# Shaping a minibinder against the exodeoxyribonuclease 7 small subunit

Our starting design is an 83-residue helical minibinder set against the exodeoxyribonuclease 7 small subunit of Nocardia farcinica. All structures and binding effects here are computed rather than observed.

Target sequence: MADSDKDELAEIAGFGYERARDELVNVVKMLEQGGMDLDESLALWERGEALANRCEEHLAGARKRVEDALAGSESDES

Starting binder: SALDEDGRGIGKFLEWFVENLKRNGGKVNDKVARRAIEDFRRDAGEVRAELEALGETDENELAMKVKLFRKASEYFLIILAAQ

Folding the sequences together gives this model.
């Protein structure tokens, strides 16, 4: 039901890096297998988008930490 | 590479999805669907090239997989909207 799908999507916002990564990999594998009806396909894509958003949040945070560390180094922009 | 496999797999899924819609009586704009899949495959090649340029670290591979999925999602929605 729609409530169940909404609960799953909300939980994804709290996933750590490795869980979000591993579950996105699984979504892609499930898409490759096929055999889903339209509703199942749409739900899987919605889940994949939430996972991709979460992965991107982690990657952006990591990039910012690296960029901040490098900007704090001597001669950083010369 | 794993990213190449992801791109081919998603492309096959998009073709299967179009075929599935037709088999279940859905209407599909073949012209739009074909172009979307062709554009996705072009974009997947560009994503792979970007990974090669960045270097294949675990973080870069994940970043490119996310980018690939987002492009796939754009084309998936275009196909759905065209029916």
């Amino acid at each position: 039901m729609a409530d169940s799908d909404k609960d799953e999507l909300a939980e994804i916002a709290g996933f750590g890096y490795e869980r979000a990564r591993d579950e996105l990999v699984n979504v892609v594998k499930m898409l490759e297998q096929g055999g889903m009806d339209l509703d199942e396909s749409l739900a899987l894509w919605e889940r994949g988008e939430a996972l991709a958003n979460r992965c991107e949040e982690h990657l952006a945070g990591a990039r910012k930490r690296v960029e901040d560390a490098l900007a704090g180094s001597e001669s950083d922009e010369s | 590479s794993a990213l190449d496999e992801d791109g081919r797999g998603i492309g096959k899924f998009l073709e299967w999805f179009v075929e599935n819609l037709k088999r279940n009586g859905g209407k599909v704009n073949d012209k739009v669907a074909r172009r979307a899949i062709e554009d996705f495959r072009r974009d997947a090649g560009e994503v792979r090239a970007e990974l090669e340029a960045l270097g294949e670290t675990d973080e870069n591979e994940l970043a490119m997989k996310v980018k690939l999925f987002r492009k796939a999602s754009e084309y998936f929605l275009i196909i759905l909207a065209a029916q």

The binder faces the target with helices 1 and 3. Helix 1 covers target V28, L31, M36 and L38, while helix 3 runs along a helical surface that includes target Y17, L24, W45 and A52. We compare each design with the reference, meaning the best so far, initially the starting binder.

## 1. Position 73

We change S to I at position 73, where the helix 3 serine rests against target W45. Predicted binding gets worse, so serine stays. The model cannot place this binder reliably; a branched side chain may crowd the site.

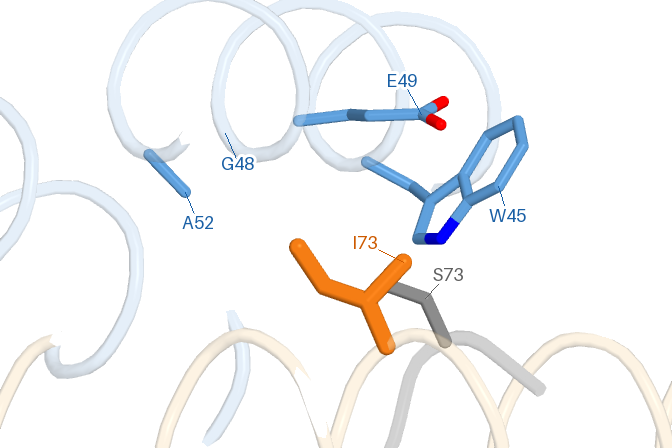
S to I at position 73, with the old side chain gray, the new one orange, and target W45, G48, E49 and A52 blue. Only one of the repeated predictions is pictured each time, with dashes for its possible hydrogen bonds; the text follows the consensus of the predictions, so the two can differ.

## 2. Position 76

Next comes F to E at position 76, replacing a helix 3 ring that touches target L42 and W45. The predicted outcome for engagement is a loss, and the reference stands. No dependable pose emerges, plausibly because a charge is costly to bury beside hydrophobic residues.

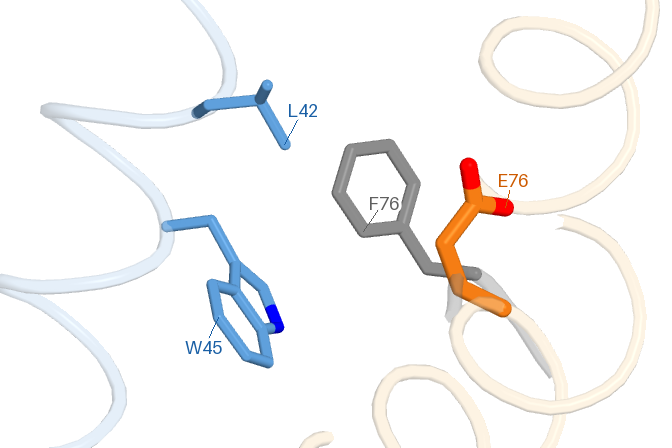
F to E at position 76, with target L42 and W45.

## 3. Position 10

In helix 1, I to L at position 10 reshapes a side chain touching target V28. Here's the deal: this design is predicted to bind better and becomes the reference. Leucine keeps that contact and also reaches target W45, perhaps because it branches farther from the backbone.

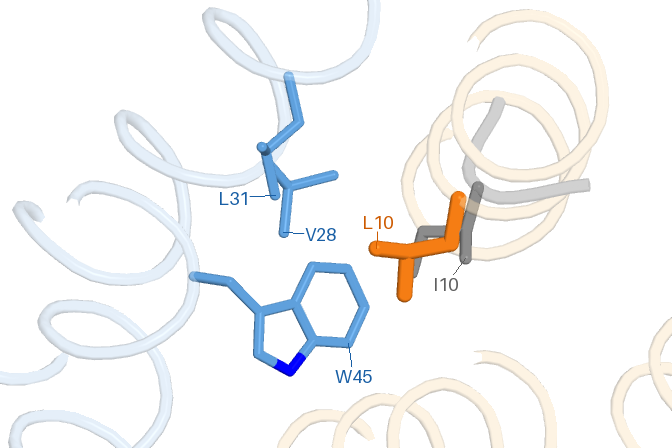
I to L at position 10, with target V28, L31 and W45.

## 4. Positions 16, 66 and 70

We combine W to L at position 16, V to L at position 66 and R to K at position 70. In the reference, the tryptophan touches target S41, the valine meets target A52, and the arginine hydrogen-bonds to target N53 and forms a salt bridge with target E56.

For this design, the modelled interface binds far worse, and nothing is kept. Its placement is uncertain. Leucine might crowd position 66, or lysine might miss arginine's partners, but we cannot separate the effects.

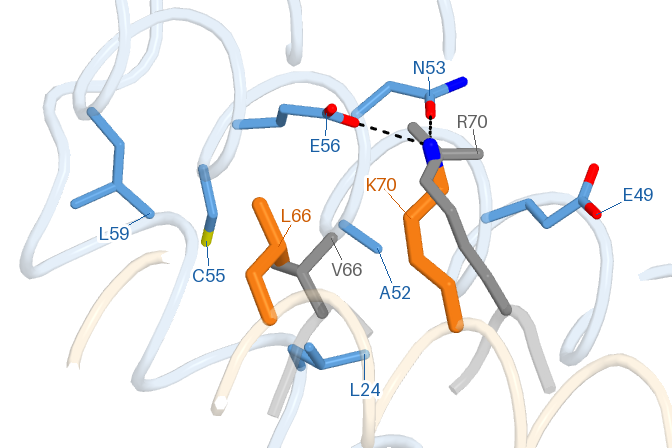
V to L at position 66 and R to K at position 70, with target A52, N53 and E56.

## 5. Position 6

D to F at position 6 replaces a helix 1 aspartate lying against target V28. According to the prediction, this binds far better than the reference, so we carry it forward. The ring covers target L24, V25 and V28, and binder F69 also gains contact with target V28. This hydrophobic patch probably suits a ring much better than a charge.

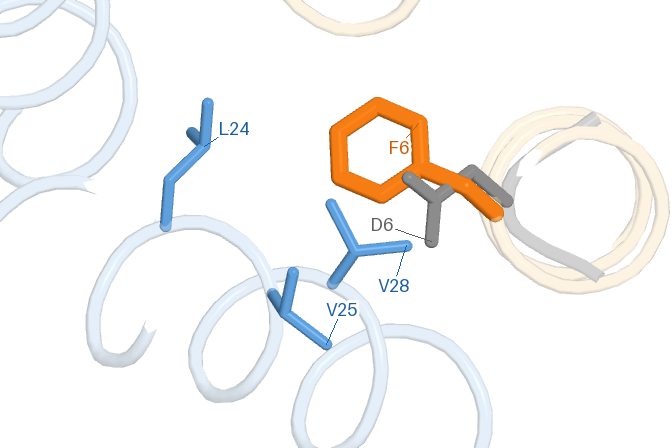
D to F at position 6, with target L24, V25 and V28.

## 6. Position 45

G to E at position 45 alters a helix 2 residue with no lasting target contact. The predicted verdict: no gain, no loss, so glycine stays. Glutamate also sits clear of the target, which likely explains this. Elsewhere, binder S73 loses a hydrogen bond to target E49.

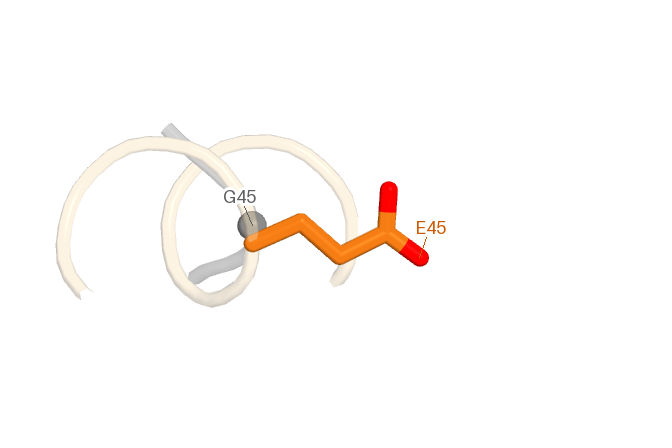
G to E at position 45, with no target residue close enough to show.

## 7. Positions 10, 12 and 58

We combine L to F at position 10, K to S at position 12 and D to R at position 58. The leucine touches target V28 and W45, and the lysine forms a salt bridge with target E32. The helix 3 aspartate hydrogen-bonds to target Y17 and pairs with target R21.

When it comes to these changes, predicted binding gets far worse, and we discard them. The model settles on no convincing arrangement. Crowding by phenylalanine, lost salt bridges or repulsion from target R21 could each contribute.

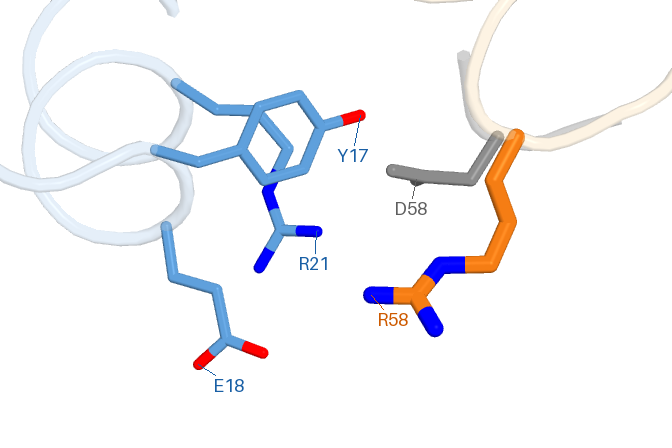
D to R at position 58, with target Y17, E18 and R21.

## 8. Position 20

N to W at position 20 enlarges a helix 1 residue that grazes target L38. The predicted outcome is essentially no change, so asparagine stays. Tryptophan rests on target L38 and binder R8 pairs with target E32, but helix 3 loses contacts with target E49 and L59, possibly offsetting the gains.

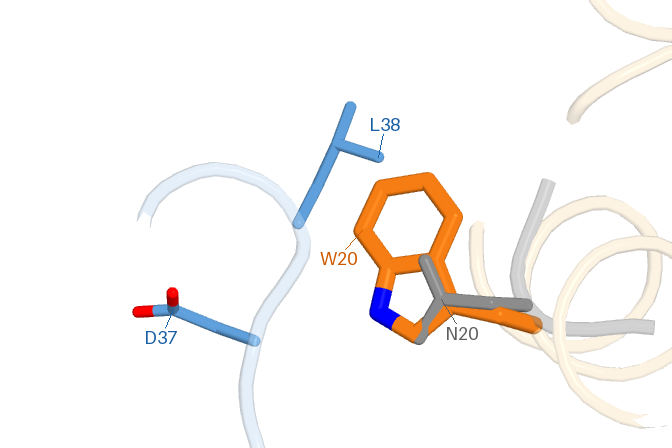
N to W at position 20, with target D37 and L38.

## 9. Position 17

F to Y at position 17 adds a hydroxyl to a helix 1 ring touching target L38. Here, expected binding is about the same, and the reference holds. Tyrosine keeps the contact, suggesting the hydroxyl adds little. Binder K65 leaves target V25, and binder S73 loses its hydrogen bond to target W45, without evident cost.

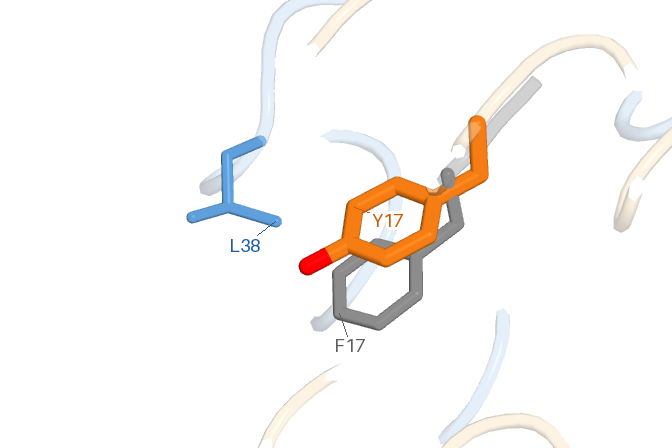
F to Y at position 17, with target L38.

## 10. Position 76

F to A at position 76 removes a ring now resting on target L42. For this design, the modelled interface binds slightly better, and we keep it. Alanine makes no persistent contact, but binder N20 and L21 settle against target L38, and binder W16 hydrogen-bonds to the target E32 backbone. Less bulk may let helix 1 sit closer. Glutamate's earlier penalty therefore probably reflects its charge more than the missing ring.

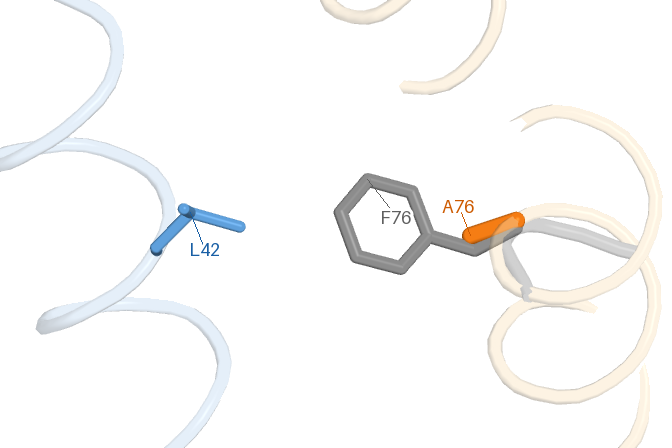
F to A at position 76, with target L42.

## 11. Position 66

V to Y at position 66 enlarges the helix 3 residue facing target A52. The prediction puts binding far below the reference, so valine stays. No reliable pose is found. A tight space would explain this, and would also fit design 4, which has leucine here.

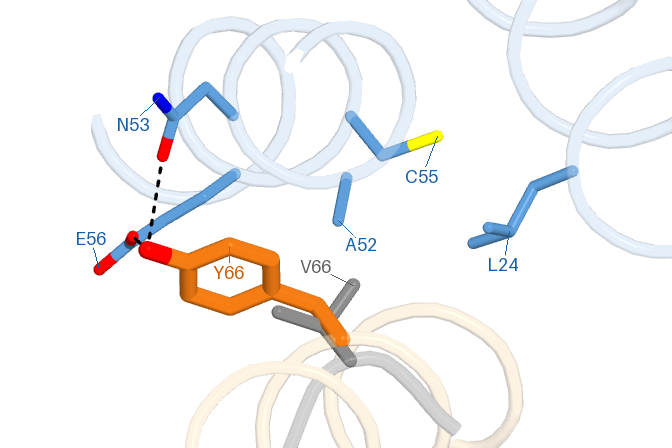
V to Y at position 66, with target L24, A52, N53, C55 and E56.

## 12. Positions 16, 17 and 77

We combine W to N at position 16, F to L at position 17 and L to R at position 77. The tryptophan touches target G34 and bonds to the target E32 backbone, the phenylalanine meets target L38, and the helix 3 leucine has no regular target partner.

The verdict: a keeper, predicted to bind slightly better. Binder N16 hydrogen-bonds to the backbone of target L31 and E32, while binder L17 only brushes target L38 and L42. Binder R77 lies on target W45 and forms a salt bridge with target E49. Binder N20 gains a hydrogen bond to the target L38 backbone, and binder A76 and L80 replace L10 and A72 against target W45. The added polar pairings may help, but no single change can take the credit.

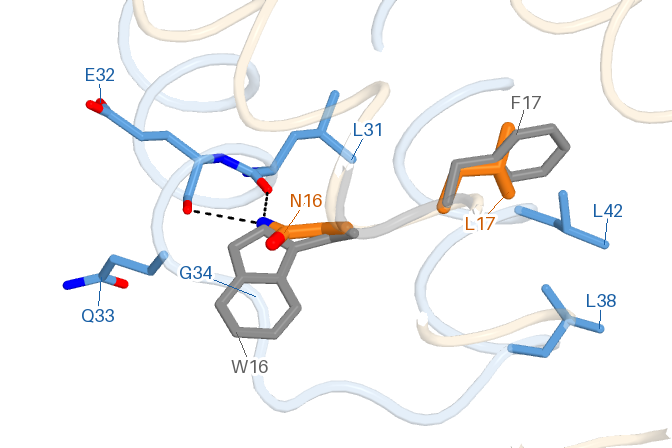
W to N at position 16 and F to L at position 17, with target L31, E32, G34, L38 and L42.

## 13. Position 21

L to V at position 21 shortens a helix 1 residue touching target L38. When it comes to predicted binding, things stay about where they are, and we retain leucine. Valine still reaches target L38, which apparently suffices, and binder E59 picks up target Y17.

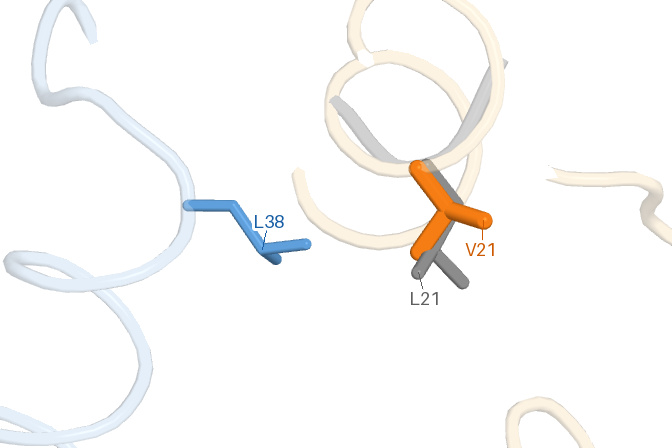
L to V at position 21, with target L38.

## 14. Position 12

K to R at position 12 alters a helix 1 residue lying against target E32. The computed outcome is no real change in binding, so lysine stays. Arginine keeps the same charge and contact, probably making the two interchangeable despite some shifted contacts elsewhere.

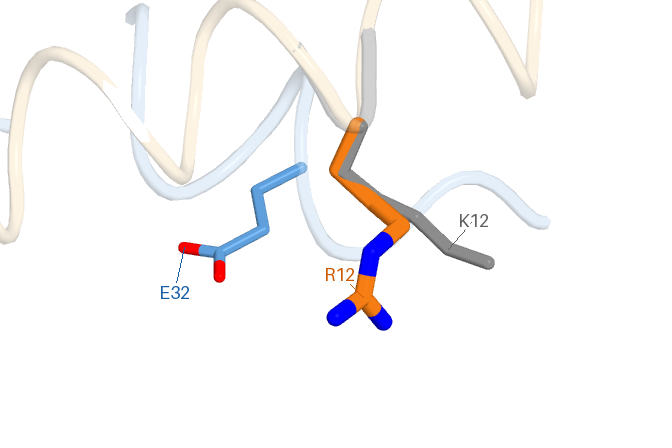
K to R at position 12, with target E32.

## 15. Position 59

E to F at position 59 replaces a helix 3 glutamate touching target L59. Here's the deal: predicted binding is about the same, and the reference stands. The ring reaches target L59, A62 and R63. The contacts do not explain why wider coverage brings no gain.

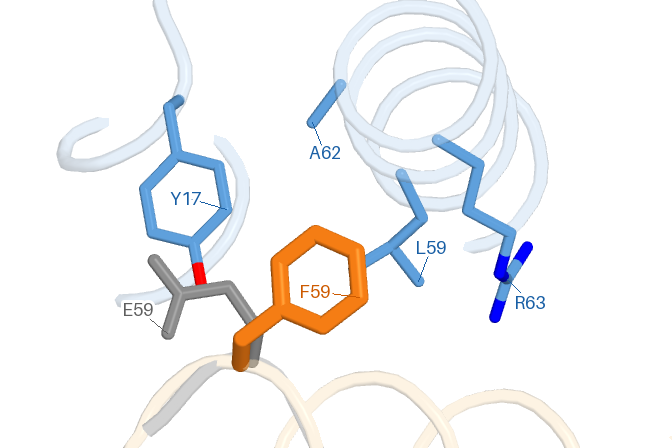
E to F at position 59, with target Y17, L59, A62 and R63.

## 16. Position 58

D to W at position 58 replaces the aspartate bonded to target Y17 and R21. The modelled interface binds much as before, so aspartate stays. Tryptophan leans on target Y17, and binder R70 gains a salt bridge with target E56, perhaps compensating for the lost polar bonds. The negative charge thus seems dispensable.

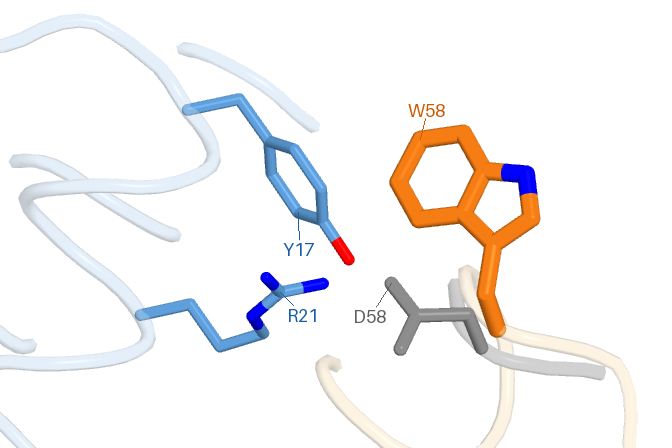
D to W at position 58, with target Y17 and R21.

## 17. Positions 10, 13 and 24

In helix 1, we combine L to V at position 10, F to Q at position 13 and N to E at position 24. The leucine touches target V28, the phenylalanine target L31 and W45, and the asparagine target L38.

According to the prediction, binding is about level with the reference, which we retain. Each replacement keeps those partners while other contacts come and go, so the effects may balance.

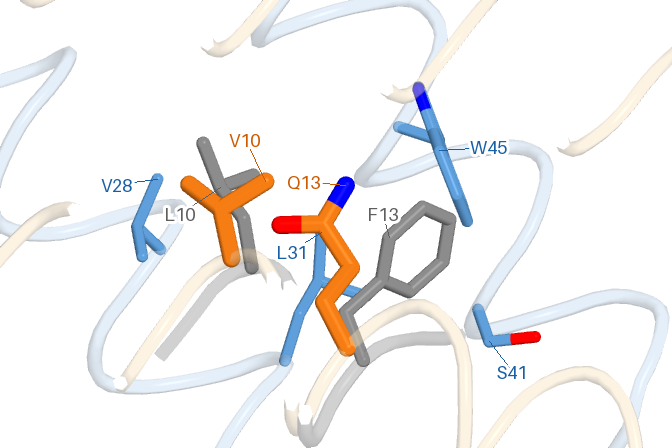
L to V at position 10 and F to Q at position 13, with target V28, L31, S41 and W45.

## What the target wants

Design 12 is the best overall, with a confidently modelled interface and far better predicted binding than the start. It carries F6, L10, N16, L17, A76 and R77.

Final binder: SALDEFGRGLGKFLENLVENLKRNGGKVNDKVARRAIEDFRRDAGEVRAELEALGETDENELAMKVKLFRKASEYARIILAAQ

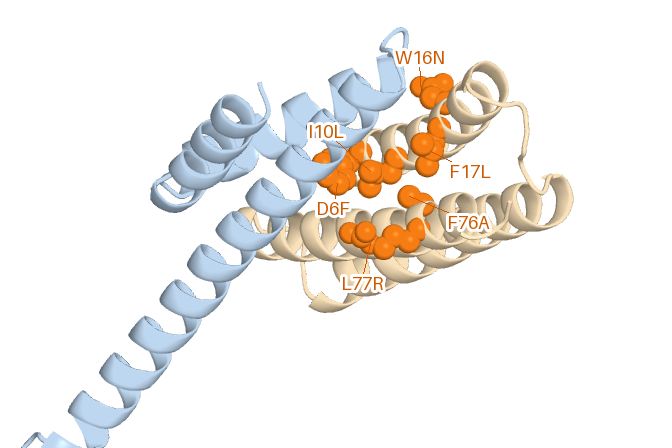
The final complex, with the target pale blue, the binder pale orange, and side chains that differ from the start as orange spheres.

Along binder helix 1, the predictions favor a hydrophobic ring at position 6, over target L24, V25 and V28, and leucine over isoleucine at position 10. Binder F13 meets target L31 and W45, while binder N16 and N20 offer small polar groups to the target backbone in and beside its loop.

Along helix 3, binder L62 and F69 provide broad hydrophobic contact, although neither is varied. The predictions favor compact residues nearby: valine at position 66, serine at 73, which hydrogen-bonds to target W45 and E49, and, slightly, alanine at 76. Arginine at 77 complements target E49, though it is tested only in combination.

Larger rings at binder positions 20, 58 and 59 bring no predicted benefit. The predictions disfavor added bulk at 66 or 73 and a negative charge at 76.